# Shaping a nanobody against nodulation protein L

The target is bacterial nodulation protein L, and the site is a patch of helix, strands and loops that mixes hydrophobic side chains with polar groups.

Target sequence: MKTNYQRFLDGEYCNRLDPEVLEMMVQTKRLLARFNATDIADGEIRADILRQMLGSIGKHSNININFTCQCGKHIFIGEKTIVNMNCTFLDENIIHIGNQVLIAPNVQLYTATHPILPQERFIGDWDENSGELFFRTRALPITIGDCAWIGGGAIILPGVTIGENAVIGAGSVVTHSIPANCVAVGNPCRVIRKLK

Starting nanobody (VHH): QVQLQESGGGLVQAGGSLRLSCAASGSTFSFYLMGWYRQAPGKQRELVAAIYISGIANYANSVKGRFTISRDNAANTVYLQMNSLKPEDTAVYYCNVKQYVSADERYDYWGQGTQVTVSS

Computed backbone of the complex, before any changes:
């Protein structure tokens, strides 16, 4: 039988925050406070914090300050990947970023979403003493393939896969998966050119 | 068109081992979740093991400690190492892969199944 945590990772709606997820988030917020208080000379300290906070991070990869995320442990980053400043990874579900990816400043990766209809989004007879949230959330994974380049200010929505070598134009809102070997731009983001 | 090629089934004596593999082809997108289900005669199909693209794995209680799931993301291939096999592990084993295209589009693909028979 699946746990509530397993059901959530499988993309089911939930209004409960499991204790193990809450502990993960608390530890990550503490690590983020330290990480974002570093300066440019603190490279080894930053690398050490990232190894403690993230699910994995490969060699020669880095994240610039200021950075924020929810769980940390749901973020998996390959080697030679750079995440530039002021990025937000809402990793309620898995964010998997490959090798040799460049993520420009102010990129937002959102795995979490809510029902569009208010009567599905909110709990009708919510008991304030239940210890449960008064709204439903689900989270769907985001995957960024090897050698992708994500332009500054792009927003990537839940359940999106960015194919290998893809280039996402600055300021794009990516609502659907983008194939490998293309350039895509806009809101909603659309392929405008194939590479080669 | 996604195609799944399963292999590794067969007949084995109790206590023996088998390794199943399933290679997925025909998609431009990664598979978020890959796994194995099984169905014995007269029973419902049940999850055996599943593995996320990150490497996080889940197992049915009946196989924990005996079976190990793994995946090769570059090859889009999932493996199931089955050790200490018991007659009750006899079933058709189905590969399953899942991918997301958007928040509202998730696709499941199933293999045709491979027979595993464990003799006493």
């Amino acid at each position: 039988m699946k746990t509530n945590y397993q059901r959530f990772l499988d993309g089911e709606y939930c209004n409960r925050l499991d204790p193990e997820v809450l502990e993960m988030m608390v530890q990550t917020k503490r690590l983020l406070a330290r990480f974002n208080a570093t300066d440019i000379a603190d490279g080894e300290i930053r690398a050490d914090i990232l190894r403690q906070m993230l699910g994995s991070i490969g060699k020669h990869s880095n994240i610039n300050i200021n950075f924020t995320c929810q769980c940390g442990k749901h973020i998996f980053i390959g080697e030679k990947t750079i995440v530039n400043m002021n990025c937000t990874f809402l990793d309620e579900n898995i964010i998997h970023i490959g090798n040799q990816v460049l993520i420009a400043p102010n990129v937002q990766l959102y795995t979490a979403t809510h029902p569009i209809l208010p009567q599905e989004r909110f709990i009708g007879d919510w008991d304030e003493n239940s210890g449960e949230l008064f709204f439903r959330t689900r989270a769907l994974p985001i995957t960024i393939g090897d050698c992708a380049w994500i332009g500054g200010g792009a927003i990537i929505l839940p359940g999106v896969t960015i194919g290998e070598n893809a280039v996402i134009g600055a300021g794009s809102v990516v609502t659907h998966s983008i194939p490998a070997n293309c350039v895509a731009v806009g809101n909603p983001c659309r392929v405008i050119r194939k590479l080669k | 068109q996604v195609q799944l090629q399963e292999s590794g089934g067969g007949l084995v004596q109790a206590g023996g081992s088998l390794r199943l593999s399933c290679a997925a082809s025909g998609s431009t997108f990664s598979f978020y979740l890959m796994g194995w289900y099984r169905q014995a005669p007269g029973k419902q199909r049940e999850l055996v093991a599943a593995i996320y693209i990150s490497g996080i794995a889940n197992y049915a209680n009946s196989v924990k400690g005996r079976f190990t799931i793994s995946r090769d993301n570059a090859a889009n291939t999932v493996y199931l190492q089955m050790n200490s096999l018991k007659p009750e592990d006899t079933a058709v084993y189905y590969c399953n892969v899942k991918q997301y295209v958007s928040a509202d589009e998730r696709y499941d693909y199933w293999g045709q199944g491979t027979q595993v028979t464990v003799s006493s």

Numbering runs sequentially along each chain, without an antibody scheme. Initially, the binder's CDR2 meets target Gln6, Leu9 and Asp10 on the helix and Phe76, Ile94 and His96 nearby. CDR1 touches target Leu9, Pro141 and Thr161, while CDR3 lies along the loops carrying target Arg138, Pro158 and Ser177.

All structures and binding effects here are computed and would need confirming by experiment. Each candidate is built from and compared with the template, the best design so far.

## Y52P/S102Y/E105L/R106Y

What follows from a proline in CDR2 and three more hydrophobic residues in CDR3? The candidate ranks far worse. In the template, binder Tyr52 rests against target Leu9 and Ile94 and hydrogen-bonds to Asp10, whose backbone also engages binder Arg106. Losing these links may explain the drop, though no reliable complex emerges to show it.

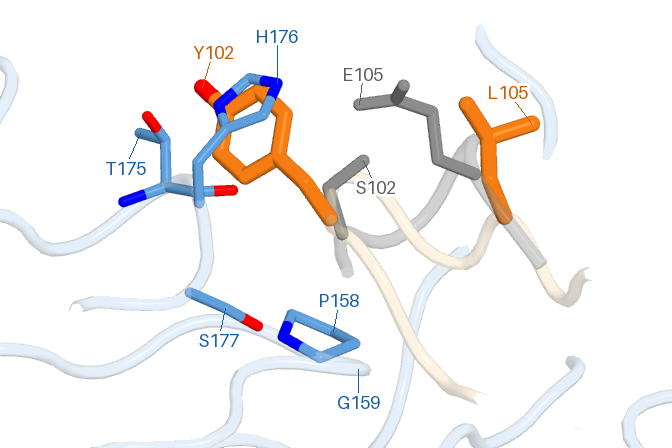
S102Y/E105L overlaid on the template pose near target His176, with old side chains gray, new ones orange and target residues blue. Each close-up shows one of several predicted models, with close polar atoms joined by dashes; some don't hold up in repeat predictions, and the text doesn't count them.

## F29Q/Y32N/V101E/A103Y

Suppose two CDR1 aromatics become amides, while CDR3 gains an acid and a ring? Binding is predicted to be much weaker. Binder Phe29 had covered target Thr161, Ser177 and Ile178, and binder Tyr32 had met target Pro141 and the Leu9 backbone. Amides probably replace that packing poorly, but their placement is uncertain.

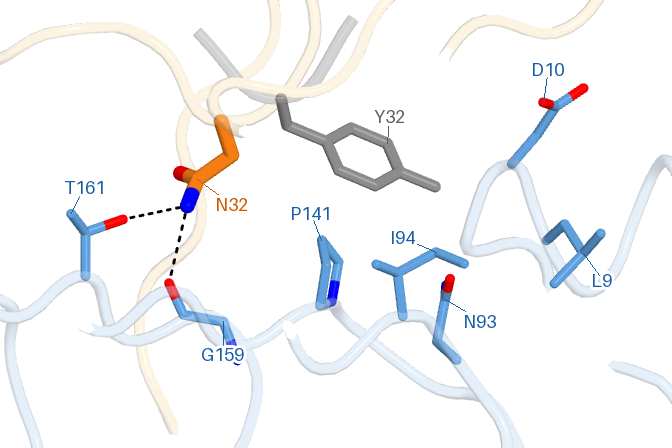
Y32N beside target Leu9 and Pro141.

## Y32A/Y52K/N58Q/V101N

How does replacing two tyrosines, lengthening an amide and making a valine polar play out? It underperforms badly in silico, with no dependable pose. Both binder tyrosines had contacted target Leu9, and binder Asn58 had hydrogen-bonded to target Gln6, so the hold on the helix plausibly suffers.

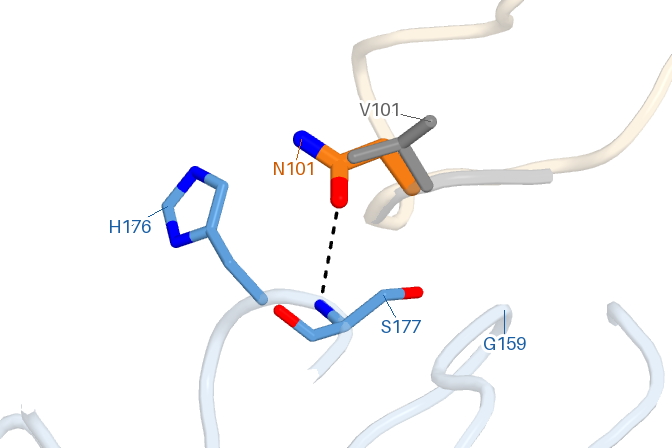
V101N near target Gly159, His176 and Ser177.

## I53V/S54G/I56L/S102G

What about two aliphatic swaps and two glycines? This candidate ranks worse. Trimming binder Ile53, Ser54 and Ser102 could thin their packing against target His96, Phe76/Ile94 and His176, respectively, although the new arrangement is unresolved.

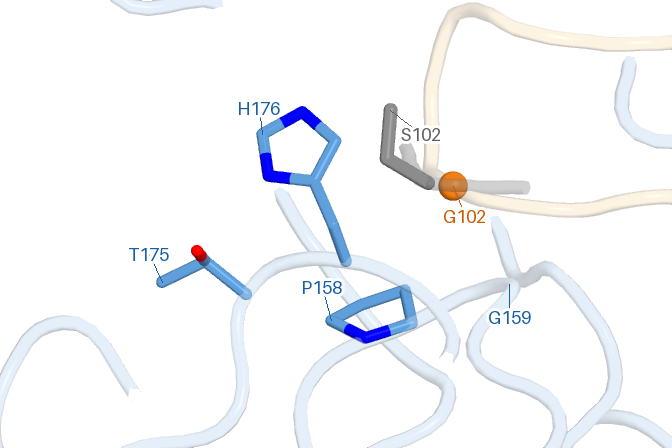
S102G near target Gly159 and His176.

## F29W/S54N/Y100M

What if two side chains grow and a tyrosine becomes methionine? The set is predicted to be strongly deleterious. Binder Tyr100 had lain against target Leu140, Pro141 and Gly159, a surface that may suit a flat ring better than a flexible chain. Without a trustworthy structure, the other changes remain equally suspect.

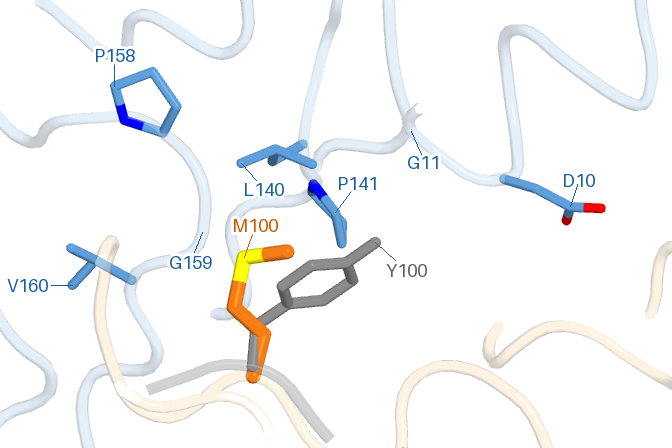
Y100M overlaid on the template pose by target Leu140, Pro141 and Gly159.

## I53H/I56V/V101T

Does it matter if two hydrophobic residues turn polar and a third shrinks? By the model, this candidate is far less likely to bind, and it cannot be placed reliably. Binder Val101 had bonded to target Ser177 through its backbone, which threonine retains, and binder Ile53 had leaned on target His96. These contacts do not readily explain so large a loss.

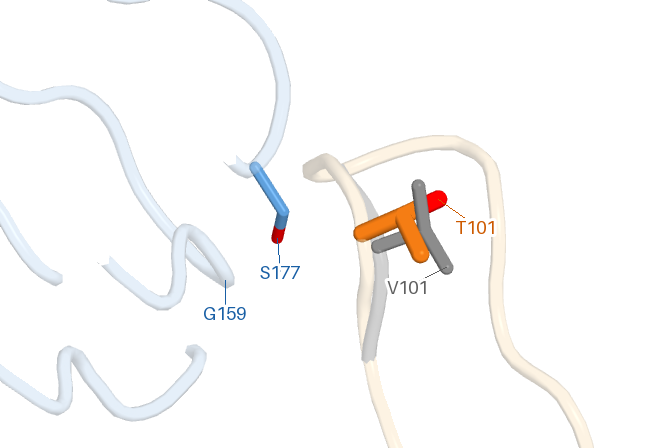
V101T beside target Gly159 and Ser177.

## Y32G/I56R/N58Q/Y100D

How do a glycine, two new charges and a longer amide fare? They rank far worse, leaving the pose in doubt. Binder Tyr32 and Tyr100 had both covered target Pro141, and neither glycine nor aspartate seems likely to replace that nonpolar contact.

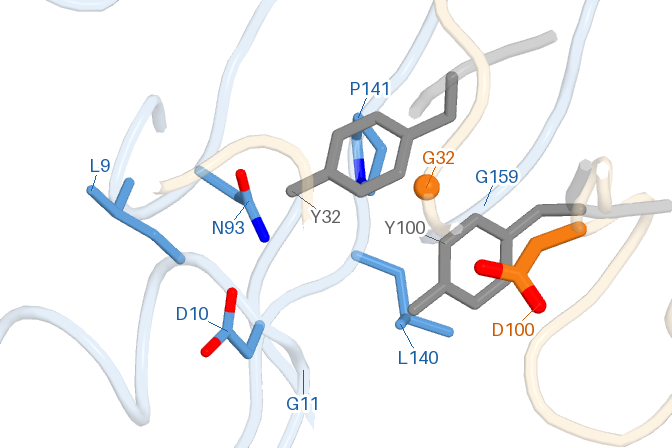
Y100D/Y32G near target Leu9, Leu140 and Pro141.

## F31D/L33I/A103E

What do two acids and a leucine-to-isoleucine swap do? They are predicted to be beneficial, and all three enter the template.

Binder Glu103 keeps alanine's backbone hydrogen bonds to target Arg138 and Pro158, while its longer side chain hydrogen-bonds to target Thr113 and packs against Thr113 and Leu140. Before and after, binder position 31 has no steady contact and position 33 only grazes target Asp10. Glutamate is thus the likeliest contributor, though it is not tested alone. Elsewhere, binder Ser102 gains a backbone bond with target Gly159, and binder Asp104 loses its salt bridge to target Arg138.

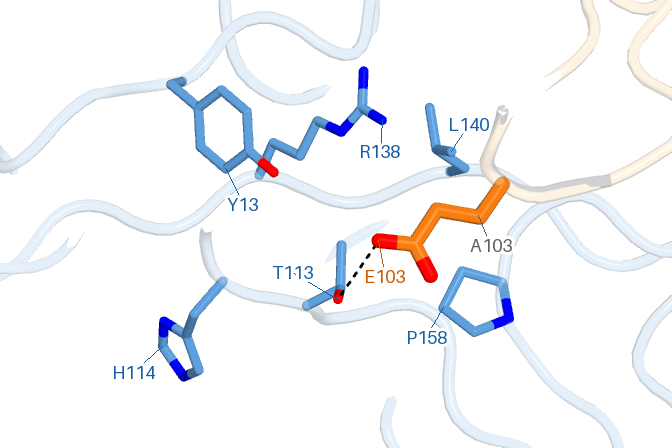
A103E among target Thr113, Arg138, Leu140 and Pro158.

## F29Y/S30R/Y52K/I53Y

And if two tyrosines and two positive charges come in? The model predicts much weaker binding and settles on no clear pose. Lysine removes the binder Tyr52 ring from target Leu9 and Ile94, while arginine may crowd target Thr143, where the small binder Ser30 had fitted.

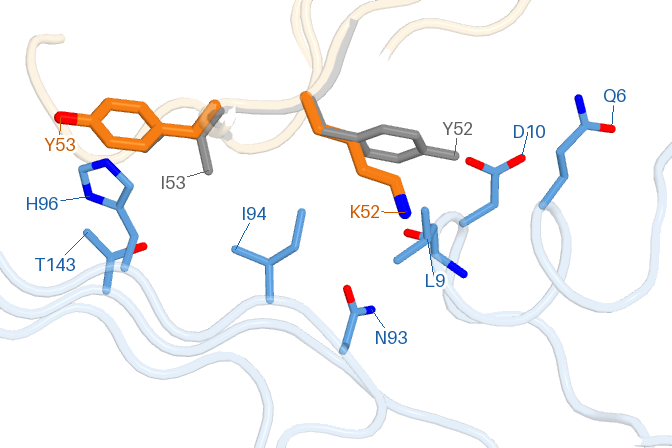
Y52K/I53Y overlaid on the template pose near target Leu9, Ile94 and His96.

## S30V/S54V/I56V/S102G

Where do three valines and a glycine lead? The candidate outperforms the template in silico and replaces it.

Binder Val54 lies against target Phe76 and His96, where serine had met Phe76 and Ile94. Binder Val56 now packs against target Phe76 and Ile94, whereas isoleucine had only brushed the helix. Binder Gly102 gives up target His176 but keeps the Gly159 backbone bond, and binder Val30 largely lets go of target Thr143.

The nanobody also shifts: its Ile33 and Leu47 reach target Leu9 and its Tyr37 hydrogen-bonds to target Asp10, while its Phe29 leaves target Thr161 and Ser177. Since S102G also appeared in a losing candidate, better hydrophobic packing is the more plausible explanation.

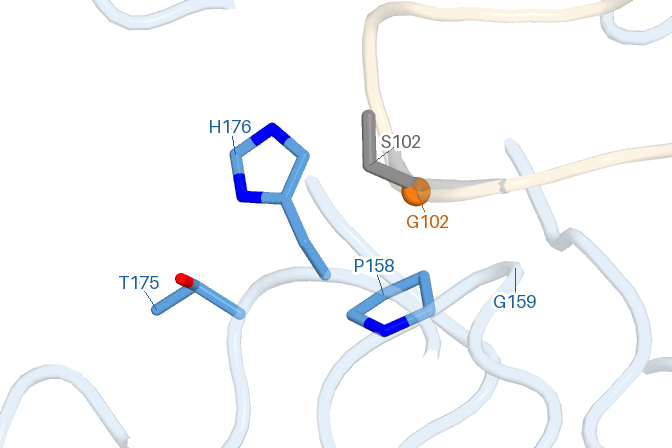
S102G beside target Pro158, Gly159 and His176.

## T28S/I53F/D108E

What comes of an aromatic in CDR2 with two conservative swaps? This candidate is predicted to bind more tightly and becomes the template. Binder Ile53 had come to touch target His96 only lightly, whereas Phe53 packs against it, perhaps because a broad ring suits the flat imidazole. Binder positions 28 and 108 make no steady contact either way, though indirect effects are possible. Binder Val101 also gains a backbone bond with target Gly159.

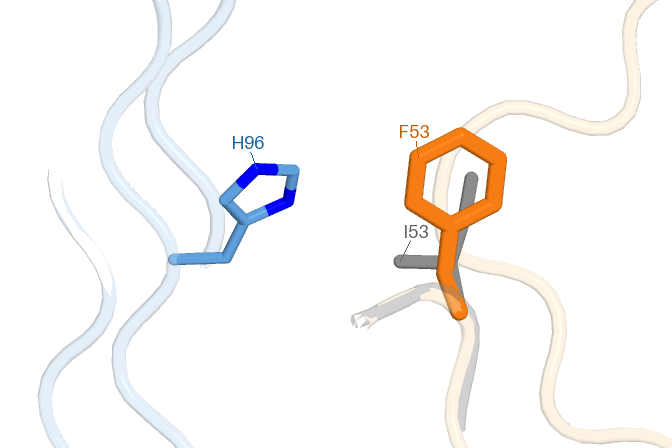
I53F next to target His96.

## I33V/G102L/E103D

What if two side chains shorten and the glycine becomes leucine? The combination ranks far worse, and its geometry is uncertain. Binder Glu103 by now both hydrogen-bonds to target Thr113 and forms a salt bridge with Arg138, a span aspartate may not manage. Leucine could crowd the backbone pairing with target Gly159, and valine offers target Leu9 less surface.

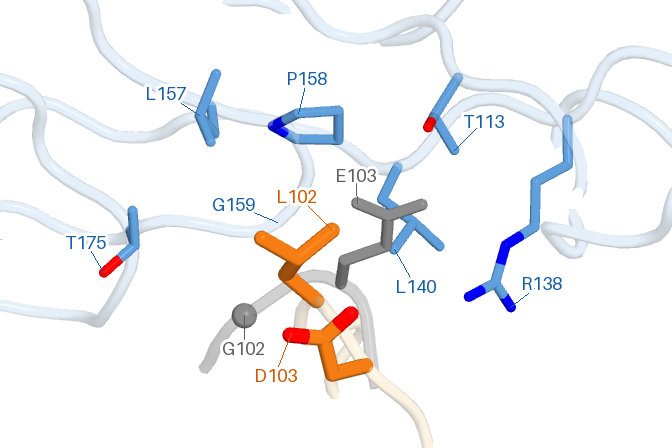
G102L/E103D near target Thr113, Arg138 and Gly159.

## Y52R/V54I/Y100S

How do arginine and serine compare with two tyrosines, alongside a larger aliphatic residue? The candidate underperforms by a wide margin in silico and adopts a different pose.

Binder Tyr52 had packed among target Leu9, Asn93, Ile94 and Pro141 and hydrogen-bonded to Asn93. Arginine instead meets target Gln6 and Leu9 and forms a salt bridge with Asp10, but sits near the like-charged Lys2. Binder Ile54 trades target His96 for Leu9 and His74. Binder Ser100 merely skims target Asp10, losing tyrosine's loop packing and its bonds to the target Leu9 and Gly11 backbone. A new salt bridge apparently cannot repay such losses.

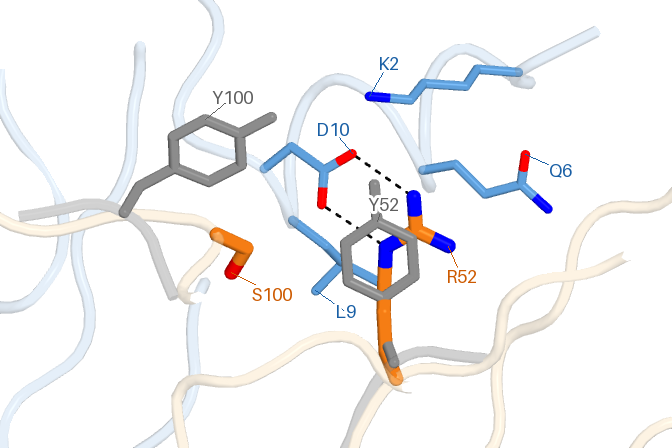
Y52R/Y100S near target Lys2, Gln6, Leu9 and Asp10, with the template overlaid on the new pose.

## F53S/E103W/D104Q

Suppose two CDR3 acids lose their charge and a CDR2 ring becomes serine? Binding becomes far less likely by the model, which offers no convincing complex. Binder Glu103 and Asp104 had both formed salt bridges with target Arg138, so losing them, along with the ring against target His96, is a plausible cause.

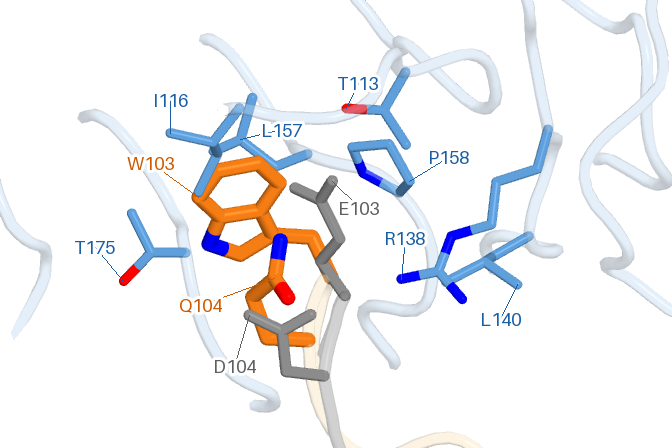
E103W/D104Q near target Thr113 and Arg138.

## D31S/I33F/A50I

What happens when an acid shrinks and two hydrophobic residues grow? The effect is predicted to be severely deleterious. In the template, binder Asp31 now hydrogen-bonds to target His96 and Thr143, while binder Ile33 and Ala50 both touch target Leu9. Serine may fall short and the larger residues may overfill the space, but no firm pose confirms this.

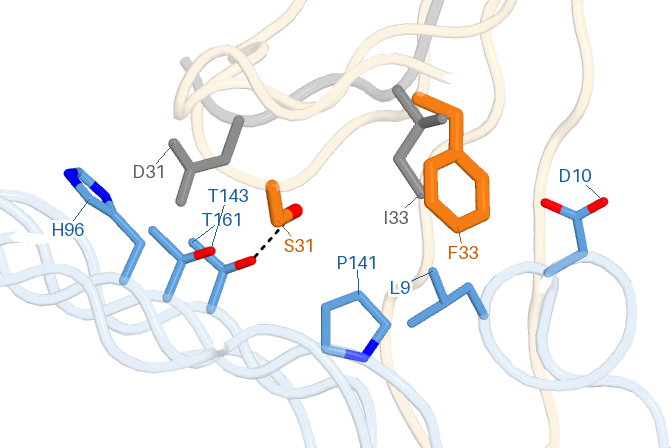
I33F/D31S near target Leu9, His96 and Thr143.

## F53G/Y59N/Y100D

How does the design respond when three aromatics give way to smaller residues? It ranks far worse, with no well-defined placement. Binder Tyr59 had bonded to target Gln6 through its backbone, so the lost rings against target His96 and Leu140/Pro141 seem the likelier causes.

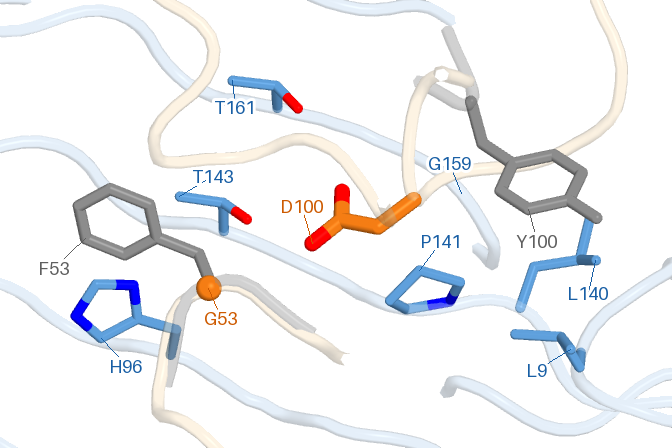
Y100D/F53G overlaid on the template pose near target His96, Leu140 and Pro141.

## I33F/Y59F/G102D/E105D

What do two phenylalanines and two aspartates bring? The candidate is predicted to bind much more weakly. Its contacts cannot be read with confidence, but binder Phe33 may crowd target Leu9, and binder Asp102 may disturb the pairing with target Gly159. Shortening binder Glu105 could also break its hydrogen bond to target His176.

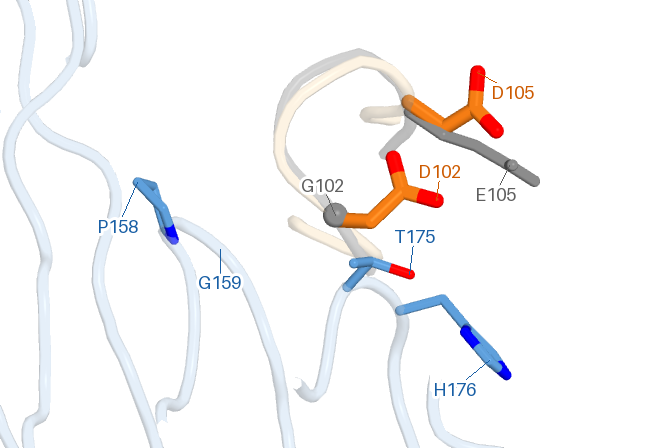
G102D/E105D near target Gly159 and His176.

## What this target asks of a binder

The best design carries T28S/S30V/F31D/L33I/I53F/S54V/I56V/S102G/A103E/D108E. It ranks far better than the start and has a confidently predicted interface.

Final sequence: QVQLQESGGGLVQAGGSLRLSCAASGSSFVDYIMGWYRQAPGKQRELVAAIYFVGVANYANSVKGRFTISRDNAANTVYLQMNSLKPEDTAVYYCNVKQYVGEDERYEYWGQGTQVTVSS

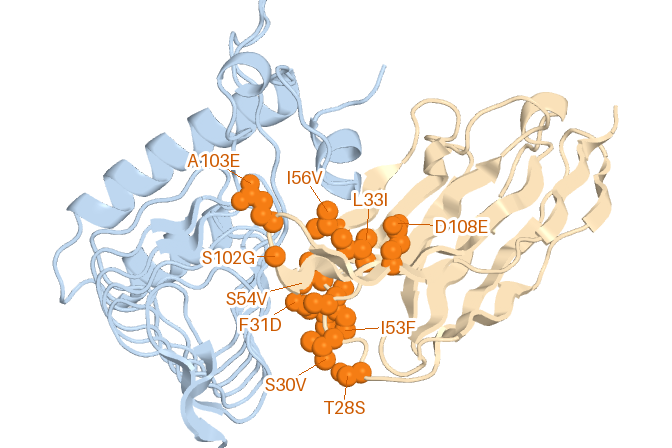
The final complex, with the target pale blue, the binder pale orange and side chains that differ from the start as orange spheres.

At the helix, the predictions favor binder Ile33, Leu47, Ala50 and Tyr52 fitted around target Leu9, with binder Tyr37, Lys98 and Arg106 as polar partners for target Asp10. Across target Phe76, Ile94 and His96, they favor binder valines at 54 and 56, a ring at 53 and a hydrogen-bonding aspartate at 31.

In CDR3, they favor tyrosine at 100 against target Leu140 and Pro141, backbone pairing through 101–103 with a small residue at 102, and acids at 103 and 104 facing target Arg138.

They disfavor replacing binder Tyr52 or Tyr100, adding bulk at 33, 50 or 102, and shortening or neutralizing the CDR3 acids at the interface. Because every change came with others, each of these preferences remains an inference.